# Mutating an antibody Fv against a putative pterin-4-alpha-carbinolamine dehydratase

The target was a bacterial putative pterin-4-alpha-carbinolamine dehydratase, with this sequence: MENLIENKCVPCSEGEERIQDSELSEYCLQIPEWKIIEEDGIKKLKRNFKFKNFIEALRFTNLVGNAAEEMHHHPVILTQWGKVEVTWWTHKIKGLHKNDFTMANKTDMLINSFFQ

The starting heavy (HC) and light (LC) variable domains, each numbered sequentially, were: VH: QVQLQQSDAELVKPGASVKISCKASGYTFTNEYMHWAKQKPEQGLEWIGYINLDSGSTKYNEKFKGKATLTADKSSSTAYMQLNSLTSEDSAVYFCKRGLVGHWGQGTTLTVSS VL: DIQMTQSPASLSVSVGETVTITCRASENILYVLAWYQQKQGKSPQLLVYAAAFLADGVPSRFSGSGSGTQYSLKINSLQSEDFGSYYCQHLFNYPLTFGGGTRLEIK

Structure prediction before any mutation:
Amino acid sequence: MENLIENKCVPCSEGEERIQDSELSEYCLQIPEWKIIEEDGIKKLKRNFKFKNFIEALRFTNLVGNAAEEMHHHPVILTQWGKVEVTWWTHKIKGLHKNDFTMANKTDMLINSFFQ
Amino acid sequence: QVQLQQSDAELVKPGASVKISCKASGYTFTNEYMHWAKQKPEQGLEWIGYINLDSGSTKYNEKFKGKATLTADKSSSTAYMQLNSLTSEDSAVYFCKRGLVGHWGQGTTLTVSS
Amino acid sequence: DIQMTQSPASLSVSVGETVTITCRASENILYVLAWYQQKQGKSPQLLVYAAAFLADGVPSRFSGSGSGTQYSLKINSLQSEDFGSYYCQHLFNYPLTFGGGTRLEIK
């Protein structure tokens, strides 16, 4: 399987194209825990994460936030007792860019570092 | 309680192969990863790779490709690491570990003696 | 590959002193770093995960800190049971490399 997911985000110009629907399945194979959803015509990557309590959920939220700041690409994060929902998409193109897959992969590495 | 029980110490000759086992007990998680690490005396730890106990999917440190082969028996919750073409550089303690930061097995000492 | 440079390689210190062990990563690892303690003849045991969070049962005299490429493990008021070896490991990208270790000896 060809590795399509980069380690770092790149600047995204307004003229860049969304990842084509025909390509999405290859990208998603590399992050199988993520689901593609569509909200108001915009495709997004979403994953839910479960935790023992709010403190652990908040710790994970902060790790995702720190990664987002470092990579200059930011998600929506919904944090509640025992659960965090992370959503990645690229606002400039109103859809999915390779950066969204990079950040989904980084998010997976972050959750896997937790003592479960 | 979760426990990882590794197979007994091995004394083998250069050129041989050995298969180390790591049995998980206590309870079963779906989509669980078993990691392996090598530790030589006076040297640090090296990550070898992982196997997903459910799917059999593997990933290896490039340094250990061709040296180590990871397999698993899902029904017995047992992971295996085979080491081939043994040399004195393979003499070490080998650990299995559940997940990225989970519990470690007790270690299996491998001695390759010429 | 991300290299982890751990220092010092060894220390001889007295009970009651404060010890700091450092790890430098060759690139930003975004807090995804664990610290382990290994007593002689035993398996490594998790002390700190995600750079700063203590594992269950670890005494509060241990603390982890750092960001980016620089991380530290601090042991306040060293106890006799704290001697042994200490390792950092990044868990950010494969391969998951360890630091070279620090042997902590009681003077």

All structures and effects on binding here are computed predictions, and none has been tested by experiment.

Round 1. Mutating LC tyrosine 49 to arginine had an unfavorable predicted effect on binding. In the starting design, this framework tyrosine hydrogen-bonded to target Glu56 and Arg59 and packed against target Phe114. The variant gave no reliable pose. Arginine could pair with the glutamate, but a positive charge beside target Arg59 may have been costly in this setting.

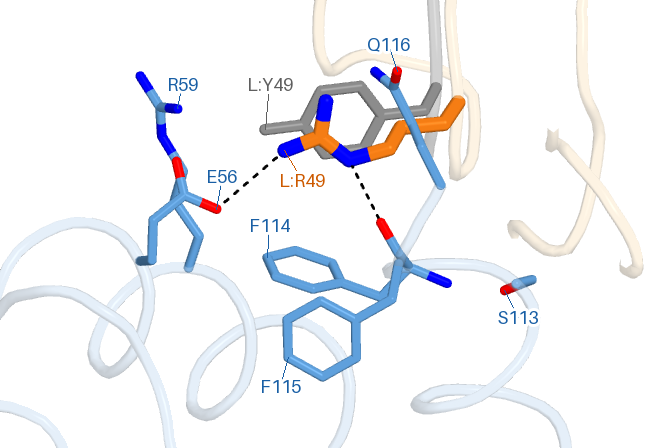
LC tyrosine 49 (gray, the old side chain) to arginine (orange, the new one), with target residues in blue, including Glu56, Arg59 and Phe114. Dashes in these pictures mark polar contacts in a single prediction; the description keeps to bonds found in a majority of the models.

Round 2. For the LC tyrosine 49 to threonine variant, predicted affinity declined. No dependable complex emerged. Threonine keeps a hydroxyl but holds it close to the backbone, so it probably lacked the length to reach target Glu56 while covering target Phe114.

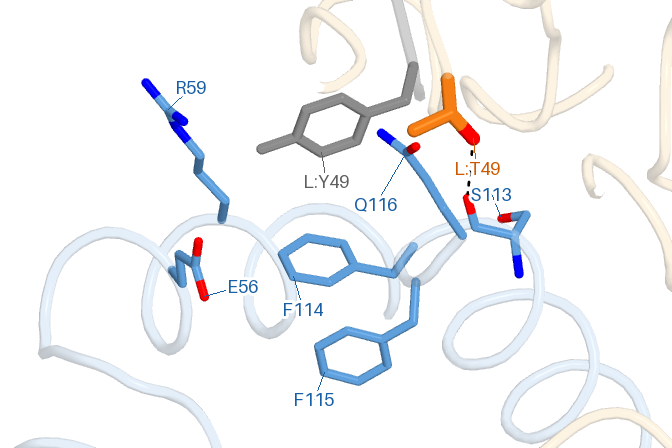
LC tyrosine 49 to threonine, with target Glu56, Arg59 and Phe114.

Round 3. The LC leucine 91 to tyrosine variant was expected to bind less strongly. The leucine, in CDR-L3, only grazed target Met109, and the variant could not be placed with confidence. So little contact was at stake that the likelier problem was fitting a broad, rigid ring into the position.

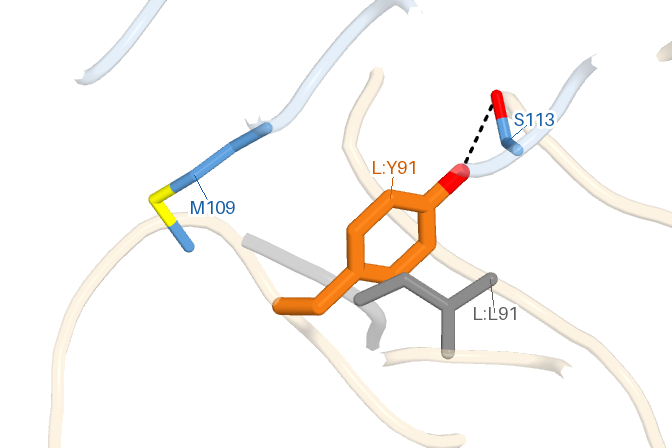
LC leucine 91 to tyrosine, with target Met109 and Ser113.

Round 4. Together, LC asparagine 28 to histidine and LC phenylalanine 53 to glutamine pushed predicted binding downward. LC Asn28 in CDR-L1 had hydrogen-bonded to target Glu70, while LC Phe53 in CDR-L2 had rested against target Arg59. With both changed and the resulting pose uncertain, neither mutation could be blamed alone.

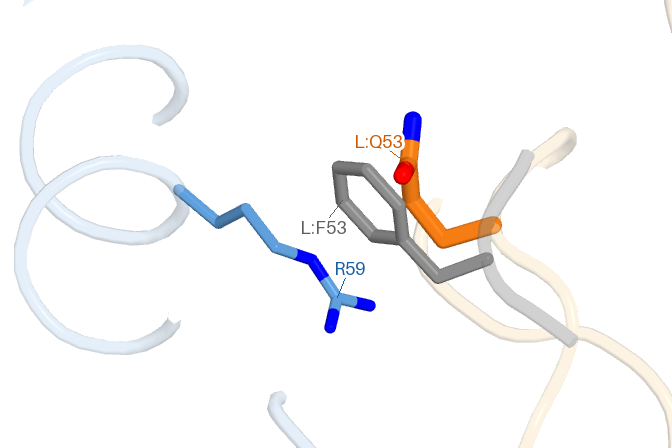
LC phenylalanine 53 to glutamine, with target Arg59.

Round 5. When LC leucine 30 to phenylalanine was tried, modeled binding dropped. The leucine, in CDR-L1, lay against a helical patch formed by target Ala67, Glu70 and Met71. The variant had no convincing pose. Both side chains are hydrophobic, which suggested that the ring's size or shape was the difficulty.

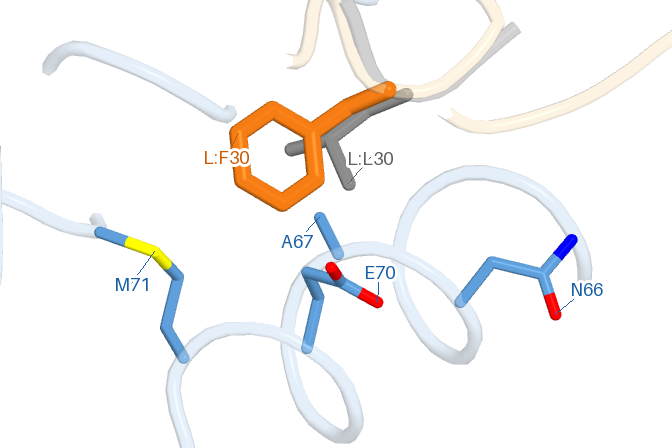
LC leucine 30 to phenylalanine, with target Asn66, Ala67, Glu70 and Met71.

Round 6. The computed effect of LC phenylalanine 53 to asparagine was unfavorable. The ring that had packed on target Arg59 was gone, and the placement became unreliable. An aromatic face suits both the flat charged end and the hydrocarbon stem of an arginine. Amides offer much less of that surface, which could also have mattered for the glutamine in round 4.

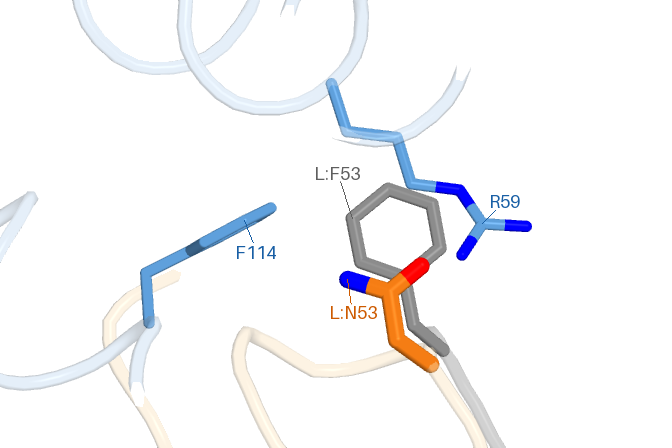
LC phenylalanine 53 to asparagine, with target Arg59 and Phe114.

Round 7. For LC phenylalanine 92 to tyrosine, predicted affinity held steady. This CDR-L3 residue went from packing against target Lys106 to hydrogen-bonding with it. The site evidently accepted a polar group, but the exchange brought no clear advantage, and the starting design remained the running best.

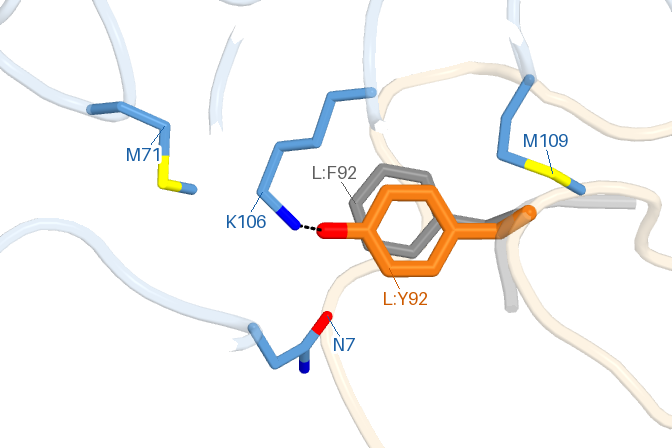
LC phenylalanine 92 to tyrosine, with target Lys106 and nearby Asn7, Met71 and Met109.

Round 8. The variant combining LC tyrosine 49 to valine with LC tyrosine 94 to arginine was predicted to bind less strongly. Its pose was unresolved. Valine cannot make the side-chain hydrogen bonds that LC Tyr49 made to target Glu56 and Arg59, and it is as short as threonine. LC Tyr94 in CDR-L3 had no consistent target contact, though its replacement could still have contributed.

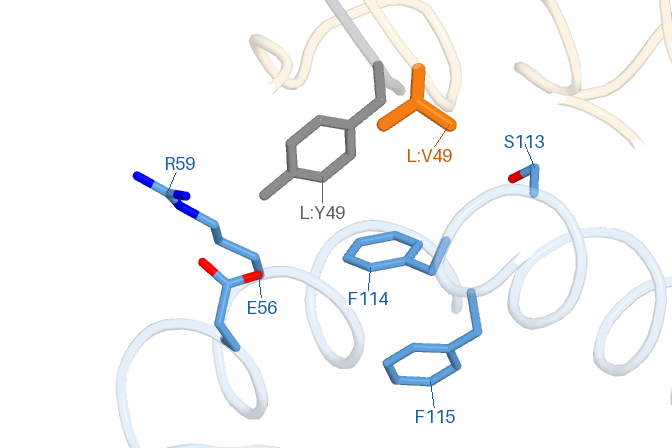
LC tyrosine 49 to valine, with target Glu56, Arg59 and Phe114.

Round 9. LC leucine 91 to lysine left predicted binding essentially where it was. In place of leucine's faint contact with target Met109, lysine packed on target Ser113 and Gln116 and hydrogen-bonded to the latter's backbone. Meanwhile HC Leu100 moved from target Asn112 to Phe115, and HC Val101 lost its contact with that phenylalanine. A flexible chain seemed easier to accommodate than the ring of round 3, but gains and losses may have canceled. The mutation was not kept.

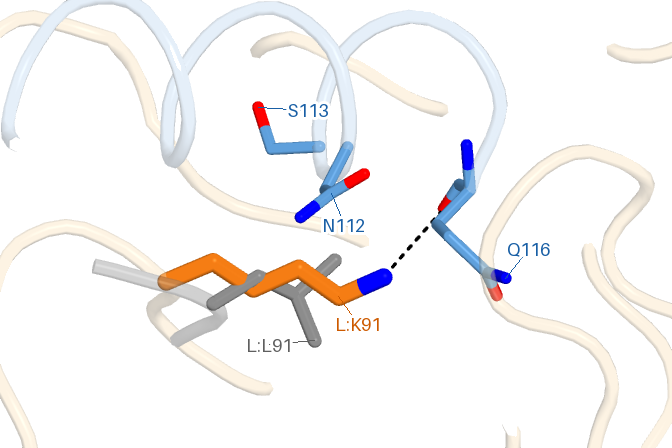
LC leucine 91 to lysine, with target Asn112, Ser113 and Gln116.

Round 10. With HC asparagine 31 to aspartate, binding fell in the model. The asparagine, in CDR-H1, had hydrogen-bonded to target Glu33, and the variant could not be positioned reliably. Aspartate has nearly the same shape but replaces a hydrogen-bond donor with a negative charge, which would plausibly repel the glutamate.

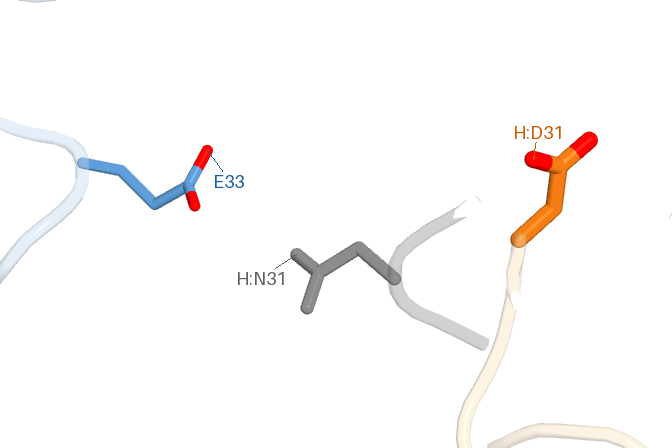
HC asparagine 31 to aspartate, laid onto the earlier design's pose, with target Glu33.

Round 11. HC valine 101 to alanine with LC tyrosine 94 to phenylalanine had about no predicted effect. The valine, in CDR-H3, had packed on target Ser113 and Phe115, whereas alanine only brushed them and target Asn112. LC Phe94 found a contact with target Met109 that the tyrosine had lacked. The changes may have offset each other, or both may have mattered little. Neither was kept.

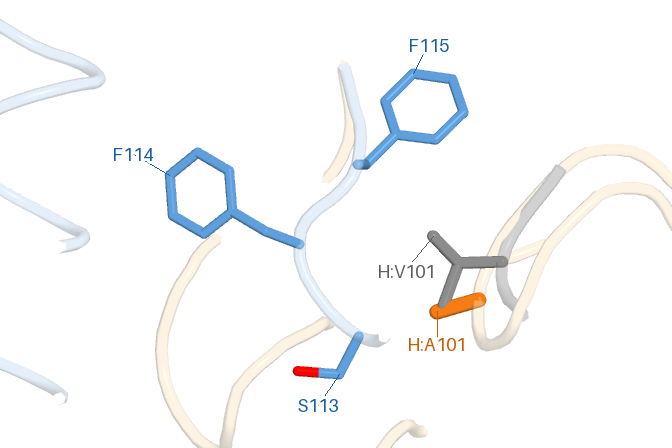
HC valine 101 to alanine, with target Ser113, Phe114 and Phe115.

Round 12. For HC leucine 100 to phenylalanine combined with LC leucine 30 to isoleucine, predicted affinity improved greatly. HC Phe100 in CDR-H3 packed on target Asn112, as the leucine had. LC Ile30 kept target Ala67 and Glu70 and exchanged target Met71 for Asn66. Isoleucine branches nearer the backbone and may have fitted the helix better, but these modest contact changes did not explain so large a gain, and neither mutation was tested alone. The pair became the running best.

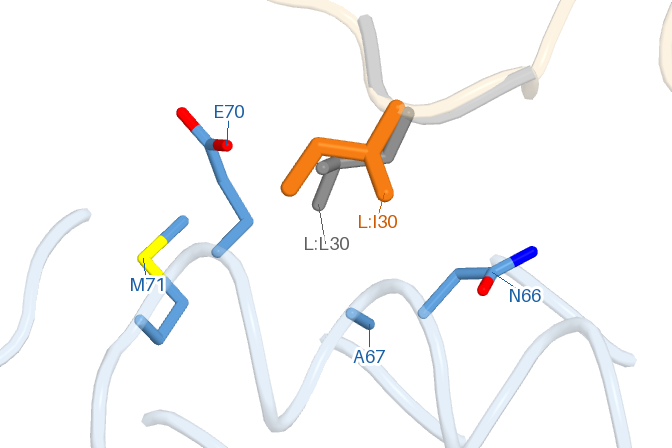
LC leucine 30 to isoleucine, with target Asn66, Ala67, Glu70 and Met71.

Round 13. The variant with HC phenylalanine 100 to glycine and LC phenylalanine 92 to tyrosine was expected to bind about as strongly as the running best. Glycine replaced the ring's packing on target Asn112 with hydrogen bonds from its own backbone. HC Tyr33 and His35 also reached that asparagine, and HC Tyr33 hydrogen-bonded to target Arg47. LC Tyr92 still packed on target Lys106 and added a backbone hydrogen bond, while LC Asn28 and Tyr31 lost packing on target Glu70 and Leu63, respectively. The new polar contacts may have compensated for the missing ring. Neither mutation was carried forward.

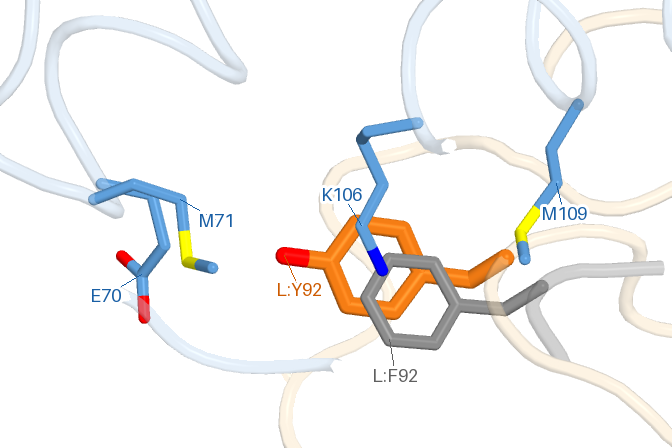
LC phenylalanine 92 to tyrosine, with target Glu70, Met71, Lys106 and Met109.

Round 14. On its own, LC phenylalanine 92 to tyrosine made essentially no difference to predicted binding. Both rings packed against target Lys106, so the hydroxyl appeared to add little, and the running best stayed. This also suggested that the tyrosine had not been masking a large penalty from HC Gly100 in round 13.

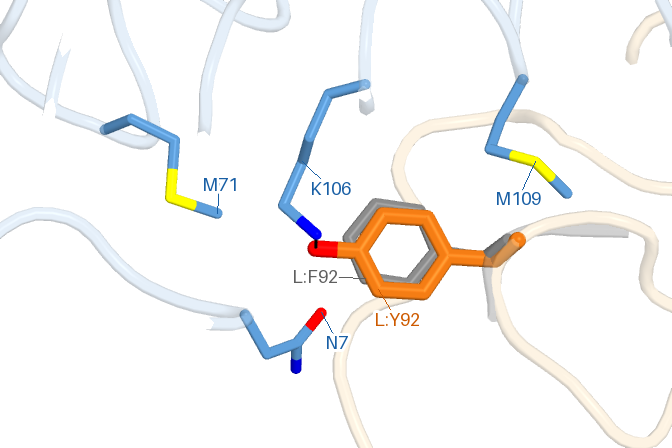
LC phenylalanine 92 to tyrosine, with target Asn7, Met71, Lys106 and Met109.

Round 15. LC tyrosine 49 to arginine was tried on the running best, and modeled binding rose. In this background the tyrosine hydrogen-bonded to target Glu56, no longer to Arg59, and packed on target Phe114 and Phe115. Arginine formed a salt bridge with Glu56, hydrogen-bonded to the Phe114 backbone and packed on Phe114 and Gln116, despite sitting near the like charge of Arg59. The pose shifted: LC Ile30 gained target Met71 and Lys106, and LC Val32 gained target Met109. LC Asn28 and Ile30 lost packing on target Glu70, and LC Leu46 lost target Phe115. Since the same mutation had fared worse in round 1, the round 12 pair presumably allowed an arrangement in which the salt bridge outweighed the repulsion. This variant became the running best.

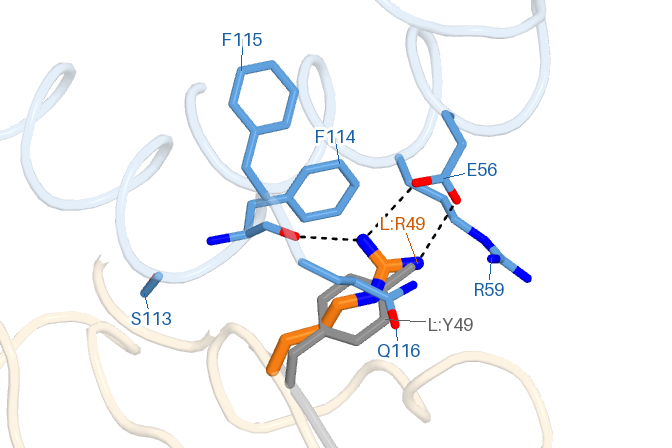
LC tyrosine 49 to arginine, with target Glu56, Arg59, Phe114 and Gln116.

Round 16. HC phenylalanine 100 to glutamine with LC isoleucine 30 to aspartate had a strongly unfavorable predicted effect. The phenylalanine had packed on target Asn112, and the isoleucine on target Ala67, Met71 and Lys106. No trustworthy pose remained. Aspartate would put a charge against a largely nonpolar patch near target Glu70, making it the likelier cause given the earlier tolerance of HC Gly100. The glutamine could not be ruled out, however.

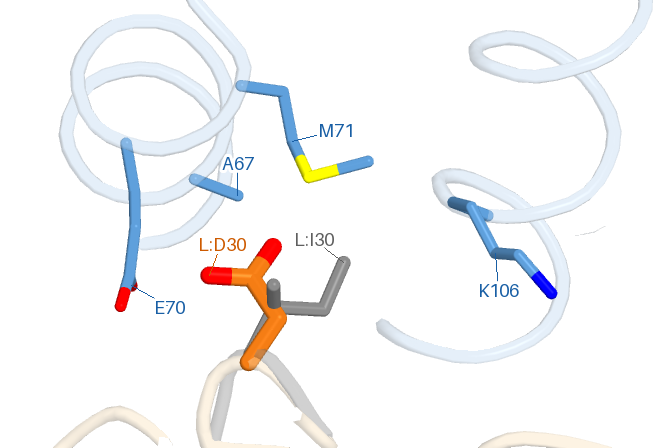
LC isoleucine 30 to aspartate, laid onto the earlier design's pose, with target Ala67, Glu70, Met71 and Lys106.

Round 17. For LC phenylalanine 92 to glutamate, predicted affinity improved. The phenylalanine had packed on target Lys106 and made a backbone hydrogen bond to it, whereas glutamate formed a salt bridge. LC Val32 also gained target Ser113, while LC Asn28 lost its hydrogen bond to target Glu70. Matching the lysine's charge apparently did what tyrosine's neutral hydroxyl had not. The mutation joined the running best.

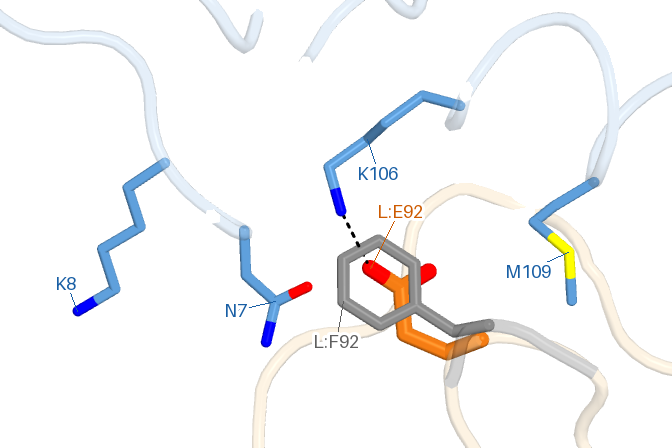
LC phenylalanine 92 to glutamate, with target Lys106 and nearby Asn7, Lys8 and Met109.

Round 18. The variant with LC tyrosine 31 to phenylalanine and LC asparagine 93 to isoleucine was predicted to bind about as strongly as the running best. LC Phe31 in CDR-L1 kept the packing on target Leu63, Asn66 and Glu70 but lost the hydrogen bond to Glu70. LC Ile93 in CDR-L3 packed on target Asn7, which the asparagine had only grazed. The ring may have mattered more than its hydroxyl, or the new packing may have covered the loss. Neither mutation was kept.

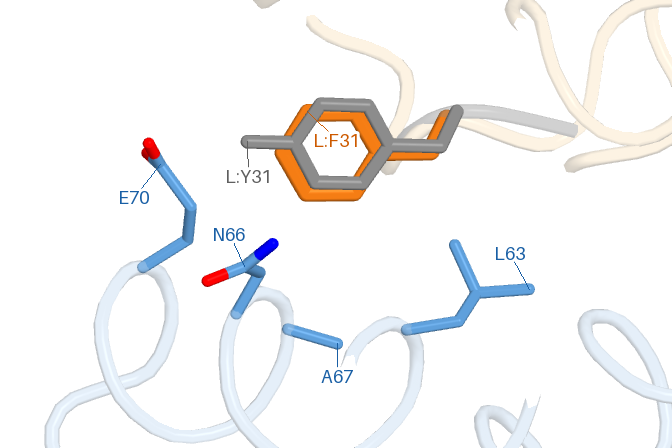
LC tyrosine 31 to phenylalanine, with target Leu63, Asn66, Ala67 and Glu70.

The best design overall came from round 17. It carried HC leucine 100 to phenylalanine, LC leucine 30 to isoleucine, LC tyrosine 49 to arginine and LC phenylalanine 92 to glutamate. Its interface was modeled with confidence, and it was predicted to bind far better than the start.

Its sequence was: VH: QVQLQQSDAELVKPGASVKISCKASGYTFTNEYMHWAKQKPEQGLEWIGYINLDSGSTKYNEKFKGKATLTADKSSSTAYMQLNSLTSEDSAVYFCKRGFVGHWGQGTTLTVSS VL: DIQMTQSPASLSVSVGETVTITCRASENIIYVLAWYQQKQGKSPQLLVRAAAFLADGVPSRFSGSGSGTQYSLKINSLQSEDFGSYYCQHLENYPLTFGGGTRLEIK

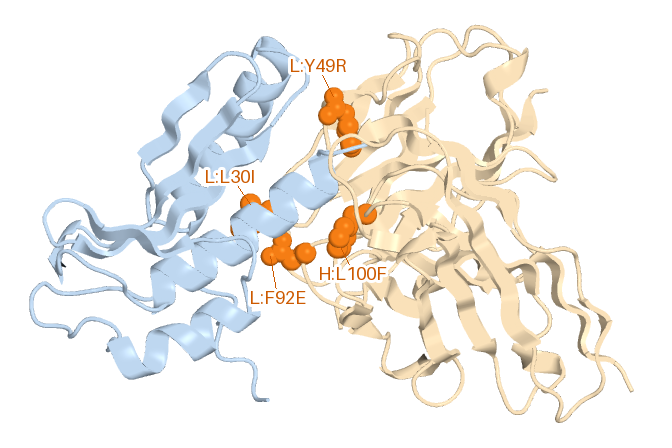
The whole final complex, with the target in pale blue, the binder in pale orange and the side chains that differ from the start as orange spheres.

The predictions favored an interface carried mainly by the LC, with nonpolar packing on the target's helices. They favored a compact aliphatic residue at LC 30 against target Ala67 and Met71, and were consistent with an aromatic ring at LC 31 over target Leu63, Asn66 and Glu70. An aromatic at LC 53 suited target Arg59, Leu63 and Phe114. Untested LC Val32 and Ala50 completed this surface around target Met109, Leu110, Ser113 and Phe114. HC 100 and 101 met target Asn112 and Ser113, but appeared less demanding about side-chain size.

The predictions also favored complementary charges around that packing: glutamate at LC 92 for target Lys106, and arginine at LC 49 for target Glu56, the latter only once HC Phe100 and LC Ile30 were present. LC Asp56, also untested, supplied another salt bridge, to target Lys52.

They disfavored short side chains at LC 49, bulky rings at LC 30 and 91, a small amide at LC 53, and an acid at HC 31 facing target Glu33. On the less direct evidence of a paired mutation, they also argued against placing a negative charge at LC 30, on the patch beside target Glu70.